# Substitutions in a helical minibinder against a YceI family protein

## The starting design

The starting design was a 76-residue minibinder with four helices, modelled against a YceI family protein from Cytophagales.

Target sequence: MNAKHLNATLVVLLAIFLYHPLHAQNTLTVKSVKATIQGSSTLHDWESQITQITCLGDFQSENSLLKTIADISVKIPVAAIKSSEGKMMDNKTYEAFKSDEHPYITYTASRAQITTDAARNTTIKVSGSLTMAGTTKPITVEAKGKSLPNGDMEISIARKLKMTEFNMKPPTAMMGTIKVGDEVTVVVSLVLAQAAAASR

Starting binder sequence: LDEIERAMRRALDNGDPEIPDDIALVARFHRDLLSPEERRLVERYEETKDPSPAVMRVFRRVLAAFMRELRRRARQ

In silico complex, binder last:
Amino acid sequence: MNAKHLNATLVVLLAIFLYHPLHAQNTLTVKSVKATIQGSSTLHDWESQITQITCLGDFQSENSLLKTIADISVKIPVAAIKSSEGKMMDNKTYEAFKSDEHPYITYTASRAQITTDAARNTTIKVSGSLTMAGTTKPITVEAKGKSLPNGDMEISIARKLKMTEFNMKPPTAMMGTIKVGDEVTVVVSLVLAQAAAASR
Amino acid sequence: LDEIERAMRRALDNGDPEIPDDIALVARFHRDLLSPEERRLVERYEETKDPSPAVMRVFRRVLAAFMRELRRRARQ
Repeated sequence: MNAKHLNATLVVLLAIFLYHPLHAQNTLTVKSVKATIQGSSTLHDWESQITQITCLGDFQSENSLLKTIADISVKIPVAAIKSSEGKMMDNKTYEAFKSDEHPYITYTASRAQITTDAARNTTIKVSGSLTMAGTTKPITVEAKGKSLPNGDMEISIARKLKMTEFNMKPPTAMMGTIKVGDEVTVVVSLVLAQAAAASR
Repeated sequence: LDEIERAMRRALDNGDPEIPDDIALVARFHRDLLSPEERRLVERYEETKDPSPAVMRVFRRVLAAFMRELRRRARQ
């Protein structure tokens, strides 16, 4: 009887539709990036803003959890690093980075390792290559991810680096009586959002 | 420290651009020493690199304050 074949066909089609919606994978896009470089000196601690940063990657979520990050590419123009201390501090920053010959800081990695605990706190570990001031080093970055109240995902990074490990000279001033500390901390806050549905 | 201060004062008097640039940086950390007008003089120097007599008087005062602080720290 045609009714039994029609019912079985409808059940299979419904199962296919129900199965597909239960697999909620989404591409996330970068909504915003905030980044600073923090350090010390003989007189006081200092902070510089990274005012331009290109952050690319393939970010995938599943069930509102970050699942994969691939093809990571970060590019920072050295000229986009601005201190609250004005142009004289900026000039010393650009000299330290050797910006005339090396105008960009870059970080690349192929994939992240991602672990999410029962409280939905996400740990992200990336092993990649950091190039700055003409020196390339393998650098592992650990980031923390969490959901925001609006459904976005925040990724937070604080990574300590030593300038001398990249063949940089920490800046000095006032005939060497002011010295910048070798260790800096790079702080990044990345906000990811789901891509908006296309309008019809 | 006396020799370093003398060398910096000679650099200011001789128009060496490195020491005035450094003092302009230090002035940002010691804003409480400067009036709003003096802060504008320092900002104008940062933009133009013009070592006007007015801004050079500010730089000498900032240098003196900086050297007093260094000597204070050295006694601790």

Binder helix 2 ran across the site, with D22 forming a salt bridge to target K92 and F29 resting against target L43, H44 and E85. Helices 1, 2 and 4 surrounded the target loop carrying M174, M175 and T177, while helix 3 met target K87 and M88.

All structures and effects described here were computed, not measured experimentally. Each round introduced substitutions into the best design so far, called the parent, and was compared with it.

## Round 1: M8→F/D22→L/I23→V

All three binder residues touched target M174. M8 also reached M175, while D22 touched A173, paired with K92 and hydrogen-bonded to the M174 backbone. The variant came out far behind in the prediction and could not be placed reliably. Leucine can make neither of aspartate's polar bonds, a plausible cost, although the other substitutions may have contributed.

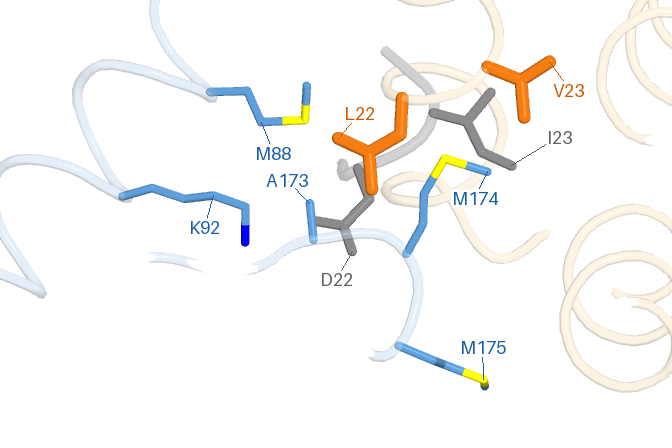
D22→L and I23→V near target K92 and M174, with old side chains gray, new ones orange and target residues blue. Here and below, any dashes link polar atoms that lie close in one sampled model; some don't hold up in repeat predictions, and the text doesn't count them.

## Round 2: D21→S/E46→D/L70→H

Binder D21 and E46 both lay against target M88, and L70 against T177. Predicted affinity decreased. Each replacement kept its partner, and binder R28 gained a hydrogen bond to the target S84 backbone, so the contacts did not explain the decline.

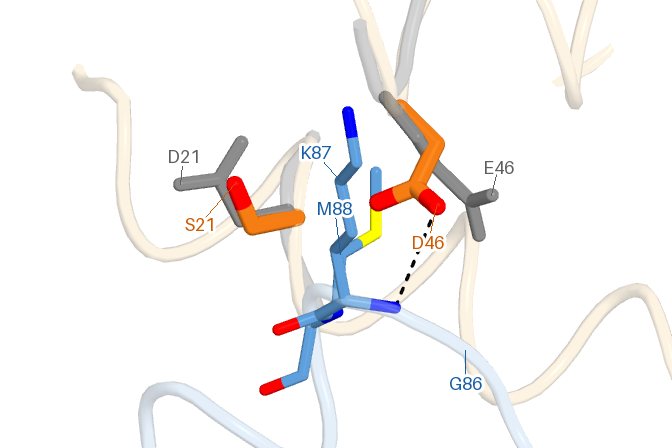
E46→D and D21→S beside target G86, K87 and M88.

## Round 3: F29→Y/F66→Y

Binder F29 touched target L43, H44 and E85, and F66 touched M174, T177 and I178. The calculation rated the variant about level with the parent, which was retained. Y66 added a hydrogen bond to T177, while Y29 lost contact with E85. Both sites seemed to accommodate a hydroxyl without net benefit.

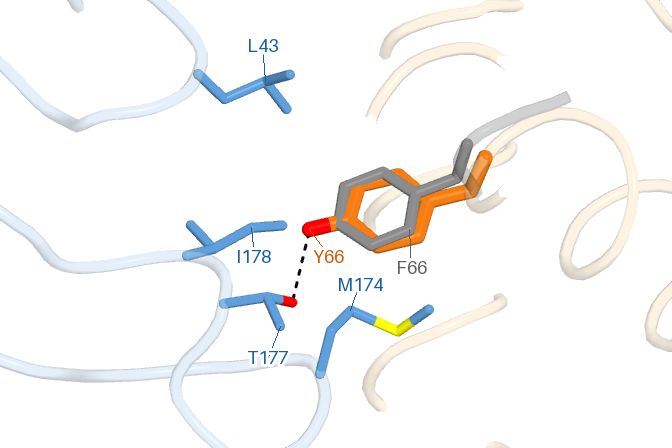
F66→Y among target L43, M174, T177 and I178.

## Round 4: L25→H/E46→W/E47→A

Binder L25, E46 and E47 contacted target M89, M88 and K87, respectively. This combination was strongly disfavored by the calculation. H25 reached E85, M88 and M89 and W46 stayed on M88, but A47 had no stable partner, and binder R28 and K49 lost contacts. Removing an acid beside a lysine and placing a polar ring among methionines were both possible costs.

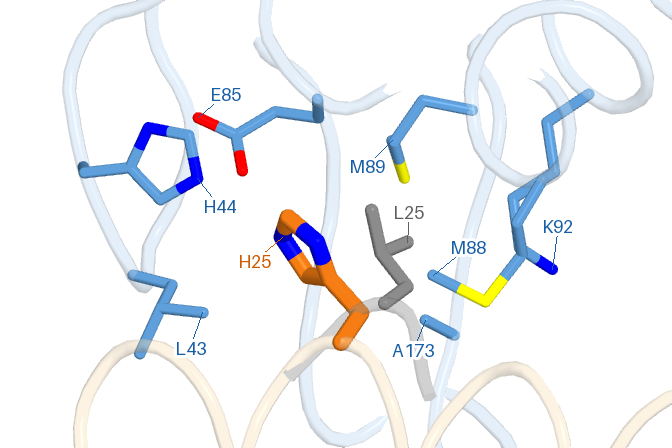
L25→H near target E85, M88 and M89.

## Round 5: I23→L/L25→A/L70→A

Binder I23 lay against target M174, L25 against M89 and L70 against T177. The variant came out behind in the prediction. L23 and A25 kept their partners, but A70 no longer reached the target consistently. Trimming two leucines to alanine probably reduced the buried nonpolar surface.

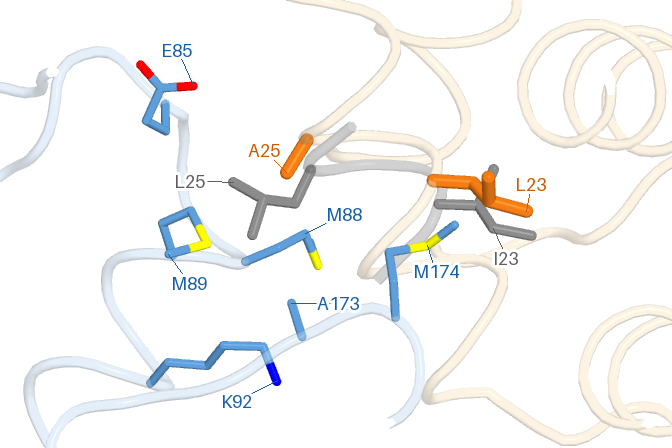
L25→A and I23→L near target M89 and M174.

## Round 6: D21→Y/D22→Y

Binder D21 touched target M88, and D22 bonded to K92 and the M174 backbone. Predicted affinity decreased sharply. Y21 hydrogen-bonded to the E85 backbone and Y22 touched M88, A173 and M174, but both polar bonds of D22 disappeared. Binder I4, L25 and V26 also lost their original partners, suggesting that the rings disturbed the wider fit.

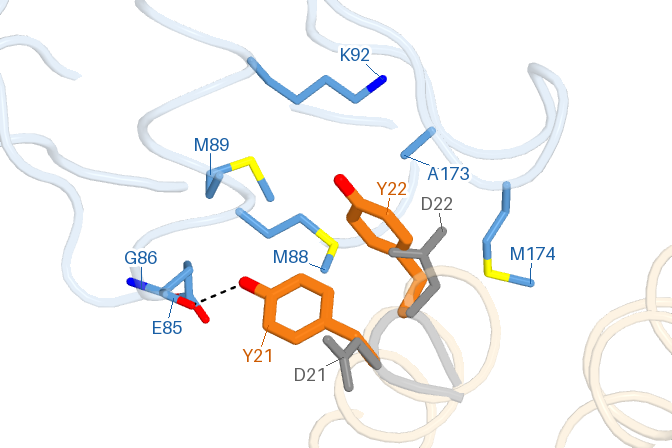
D22→Y and D21→Y near target E85, M88, K92 and M174, with the old binder superimposed on the new pose.

## Round 7: L25→F/F29→Y

Binder L25 rested on target M89, and F29 on L43, H44 and E85. The calculation disfavored the pair. F25 spread across E85, M88 and M89, and Y29 hydrogen-bonded to H44 and E85, so lost contacts were not an evident cause. Since F29→Y had been tolerated in round 3, the ring at position 25 was the likelier liability.

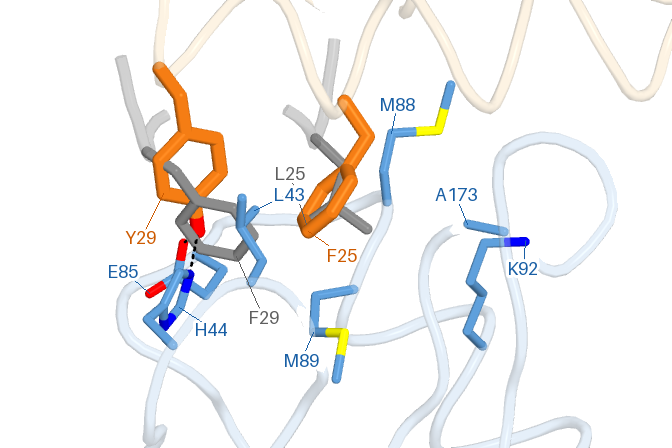
F29→Y and L25→F near target H44, E85, M88 and M89.

## Round 8: I4→V/M8→F/L25→Q

Binder I4 touched target T177, M8 touched M174 and M175, and L25 touched M89. The prediction put this variant far behind, with no dependable binding arrangement. Round 1 had also contained M8→F and ended the same way, hinting that a rigid ring fitted poorly where methionine could flex, although neither round isolated it.

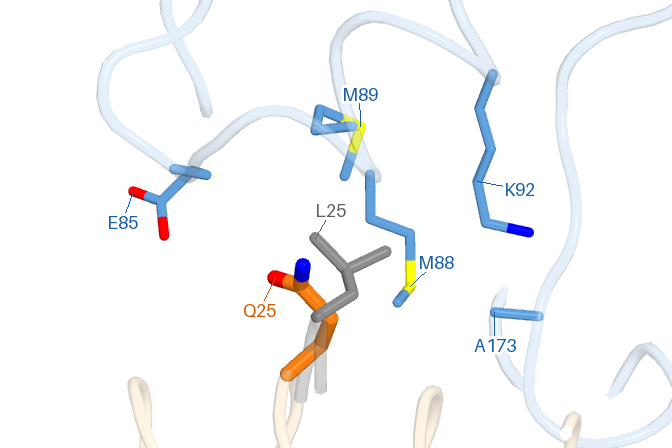
L25→Q near target E85, M88 and M89.

## Round 9: D22→Y/I23→T/F66→Y

Binder D22 bridged to target K92, and it shared M174 with I23 and F66. Predicted affinity decreased. Y66 hydrogen-bonded to T177 and its backbone but left I178, Y22 lacked the aspartate's polar bonds, and T23 only grazed M174. Given the tolerance of F66→Y in round 3, the helix 2 substitutions were probably responsible.

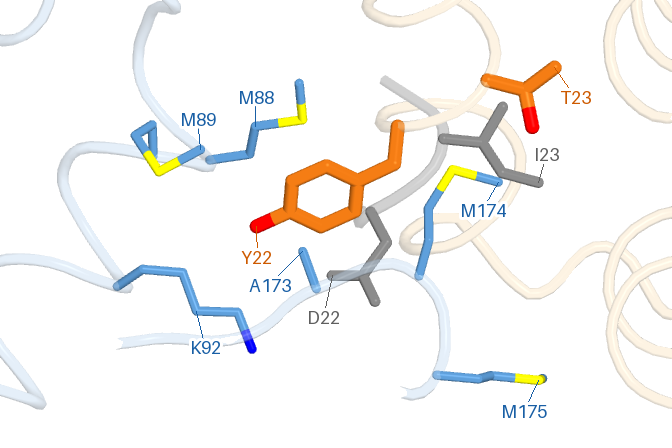
D22→Y and I23→T near target M88, K92 and M174.

## Round 10: M8→Q/I23→S

Binder M8 and I23 both covered target M174, with M8 extending to M175. The variant came out behind the parent in the prediction. Q8 kept those contacts and hydrogen-bonded to T177 and the M174 backbone, whereas S23 scarcely reached M174. The added bonds apparently did not repay the loss of nonpolar cover around the methionine.

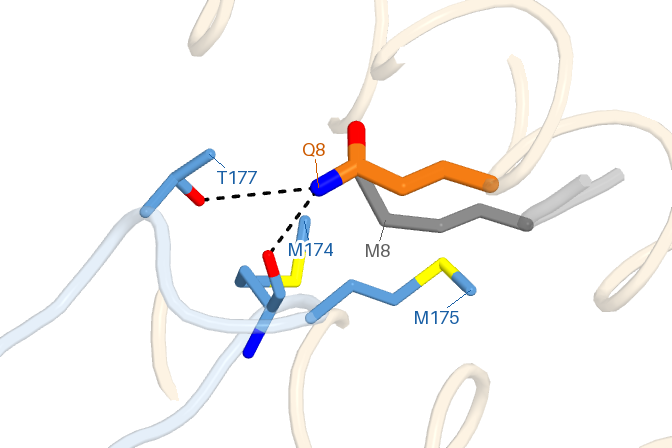
M8→Q beside target M174, M175 and T177.

## Round 11: I23→L/E47→D

Binder I23 touched target M174, and E47 lay against K87 without a salt bridge. Predicted affinity increased, and this variant became the parent. D47 formed a salt bridge with K87, while L23 stayed on M174. Binder L25 also gained M88 and R73 bonded to the L43 backbone, although F29 lost E85. The shorter acid may have positioned its charge better, but its effect was not separated from that of L23.

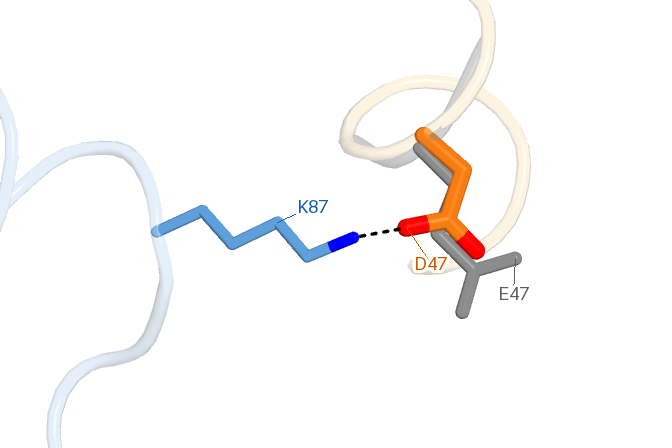
E47→D beside target K87.

## Round 12: A7→N/F66→Y

Binder A7 touched target M175, and in the new parent F66 touched L43, M174, T177 and I178. Predicted affinity was essentially unchanged, and neither substitution was kept. N7 stayed on M175, while Y66 bonded to T177 but left L43. As in round 3, that hydrogen bond brought no evident net gain.

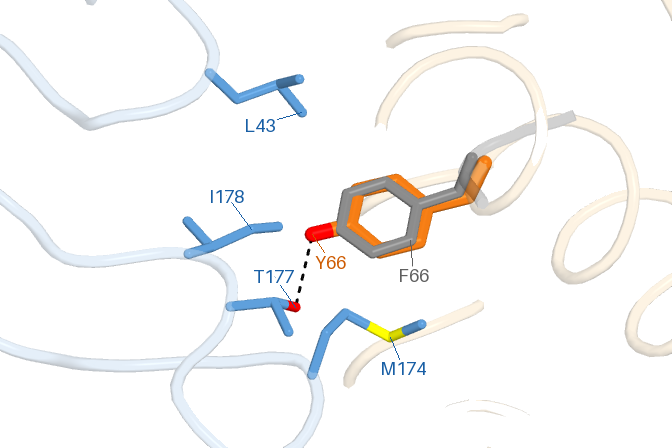
F66→Y near target L43, M174, T177 and I178.

## Round 13: R28→Y/L63→F

Binder R28 lay against target E85, and L63 only brushed M174. The variant came out roughly even in the prediction, so the parent stood. Y28 covered E85 and G86, F63 reached M174, and binder E46 gained hydrogen bonds to the K87 and M88 backbone. Binder L25 lost a contact with K92, which may have partly offset these additions.

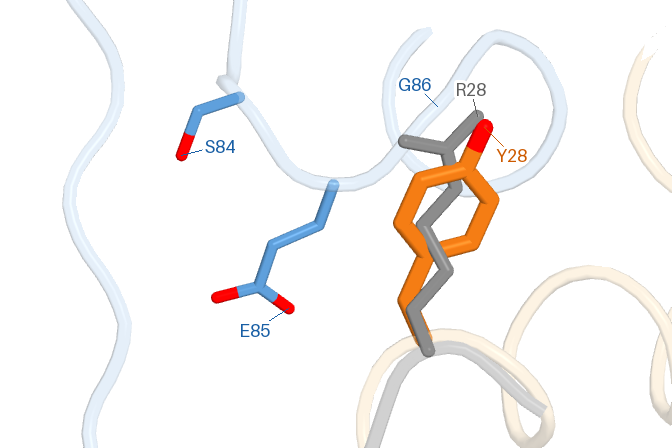
R28→Y beside target S84, E85 and G86.

## Round 14: I19→F/L25→Y/L70→I

Binder I19 touched target M175, L25 touched M88, M89 and K92, and L70 touched T177. The set was disfavored by the calculation. F19 added M174, but Y25 left the target helix for E85 and a hydrogen bond to H44, and I70 lost steady contact. Giving up both leucines' contacts probably outweighed the gains.

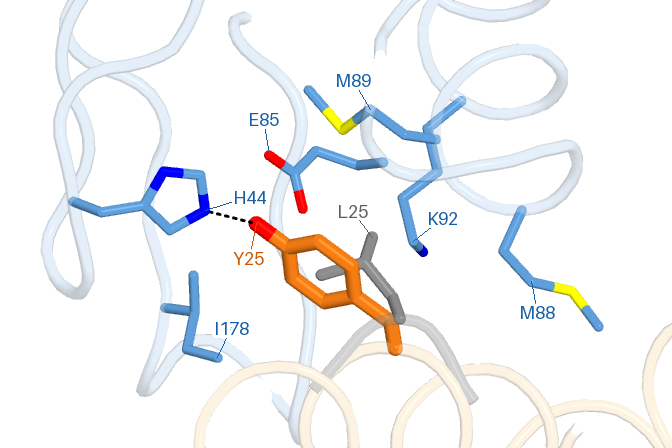
L25→Y near target H44, E85, M88 and M89.

## Round 15: A11→E/A24→Y

Binder A11 and A24 made only marginal contact with target M175 and M88, respectively. Predicted affinity decreased greatly, and no reliable pose emerged. The larger side chains may have crowded the interface or the binder's own helices, but there were no contacts from which to judge.

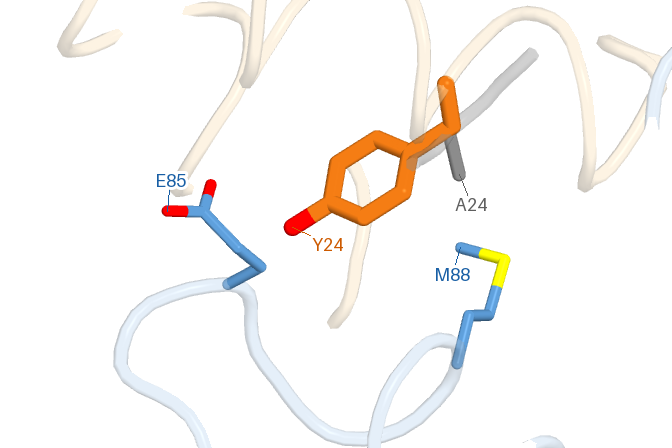
A24→Y near target E85 and M88.

## Round 16: R28→Y/F29→Y/F66→Y

Binder R28 touched target E85, F29 touched L43 and H44, and F66 touched L43, M174, T177 and I178. The variant came out ahead in the prediction and became the parent. Y28 extended to G86, Y29 kept its partners, and Y66 bonded to T177 while retaining L43. Binder E46 again bonded to the K87 and M88 backbone. Each tyrosine had appeared earlier without a gain, so the benefit seemed to depend on their combination in this parent.

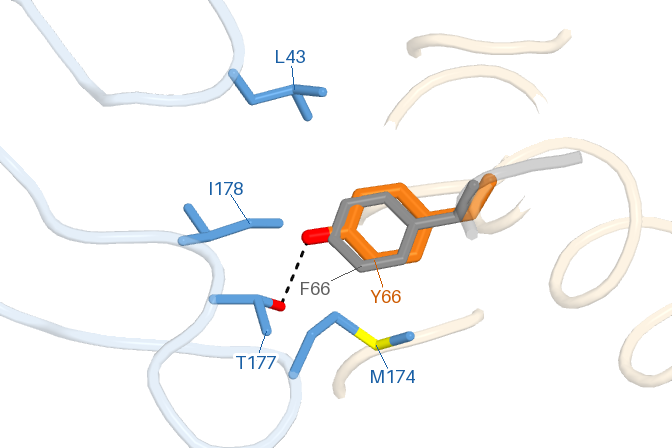
F66→Y with target L43, M174, T177 and I178.

## Round 17: D22→M/R73→M

Binder D22 bonded to target K92 and the M174 backbone, and R73 to the backbone of T42 and L43. The calculation strongly disfavored the variant. M22 touched M88, A173 and M174 without those bonds, and M73 had no lasting contact. The binder shifted, with its E18 taking over the K92 salt bridge while I19, L25 and V26 lost methionine contacts. The two polar residues had probably helped hold it in register.

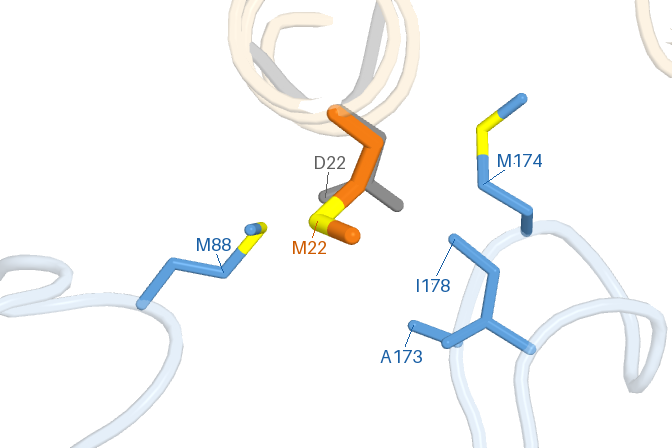
D22→M near target M88, A173 and M174, with the old binder superimposed on the new pose.

## Round 18: A7→N/Y28→N/E46→Q

Binder A7 touched target M175, Y28 covered E85 and G86, and E46 touched G86 and bonded to the K87 and M88 backbone. Predicted affinity decreased. N7 kept its contact and Q46 its hydrogen bonds, but N28 hardly reached E85, neither N28 nor Q46 touched G86, and binder Y66 lost L43. Since A7→N had been tolerated in round 12, thinner coverage around G86 was a likely cause.

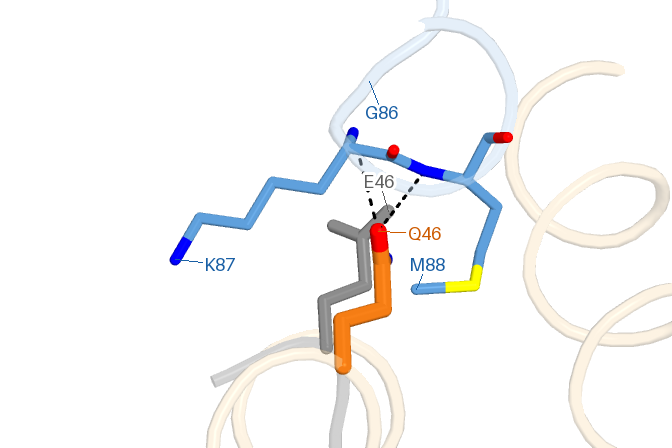
E46→Q beside target G86, K87 and M88.

## The final design

The best design was that of round 16, carrying I23→L/R28→Y/F29→Y/E47→D/F66→Y. It came out far ahead of the starting design in the prediction, with a confidently modelled interface.

Final binder sequence: LDEIERAMRRALDNGDPEIPDDLALVAYYHRDLLSPEERRLVERYEDTKDPSPAVMRVFRRVLAAYMRELRRRARQ

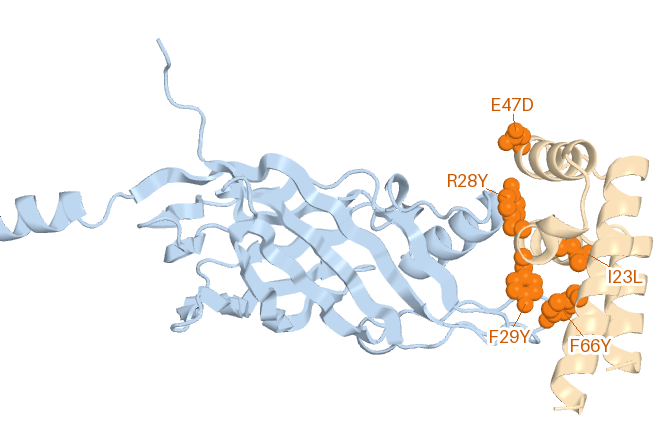
The final complex, with the target pale blue, the binder pale orange and side chains that differ from the start as orange spheres.

## What the target favored

The predictions favored nonpolar cover for the target's methionines: binder M8, I19, L23 and V26 around M174 and M175, and L25 against M88 and M89. They also favored well-placed charged residues, with D22 pairing with target K92 and the M174 backbone, D47 with K87, and E46 and R73 bonding to exposed target backbone. Tyrosines at binder positions 28, 29 and 66 were favored together, covering target E85 and G86, L43 and H44, and the M174 to I178 loop, respectively.

Every variant that replaced binder M8, D22, L25 or L70 was disfavored, as were those with small polar residues at position 23 or with enlarged side chains at both 11 and 24. Because substitutions always came in groups, these are patterns rather than isolated effects. Overall, the predictions favored preserving the existing salt bridge and aliphatic contacts over trading them for extra rings or hydrogen bonds.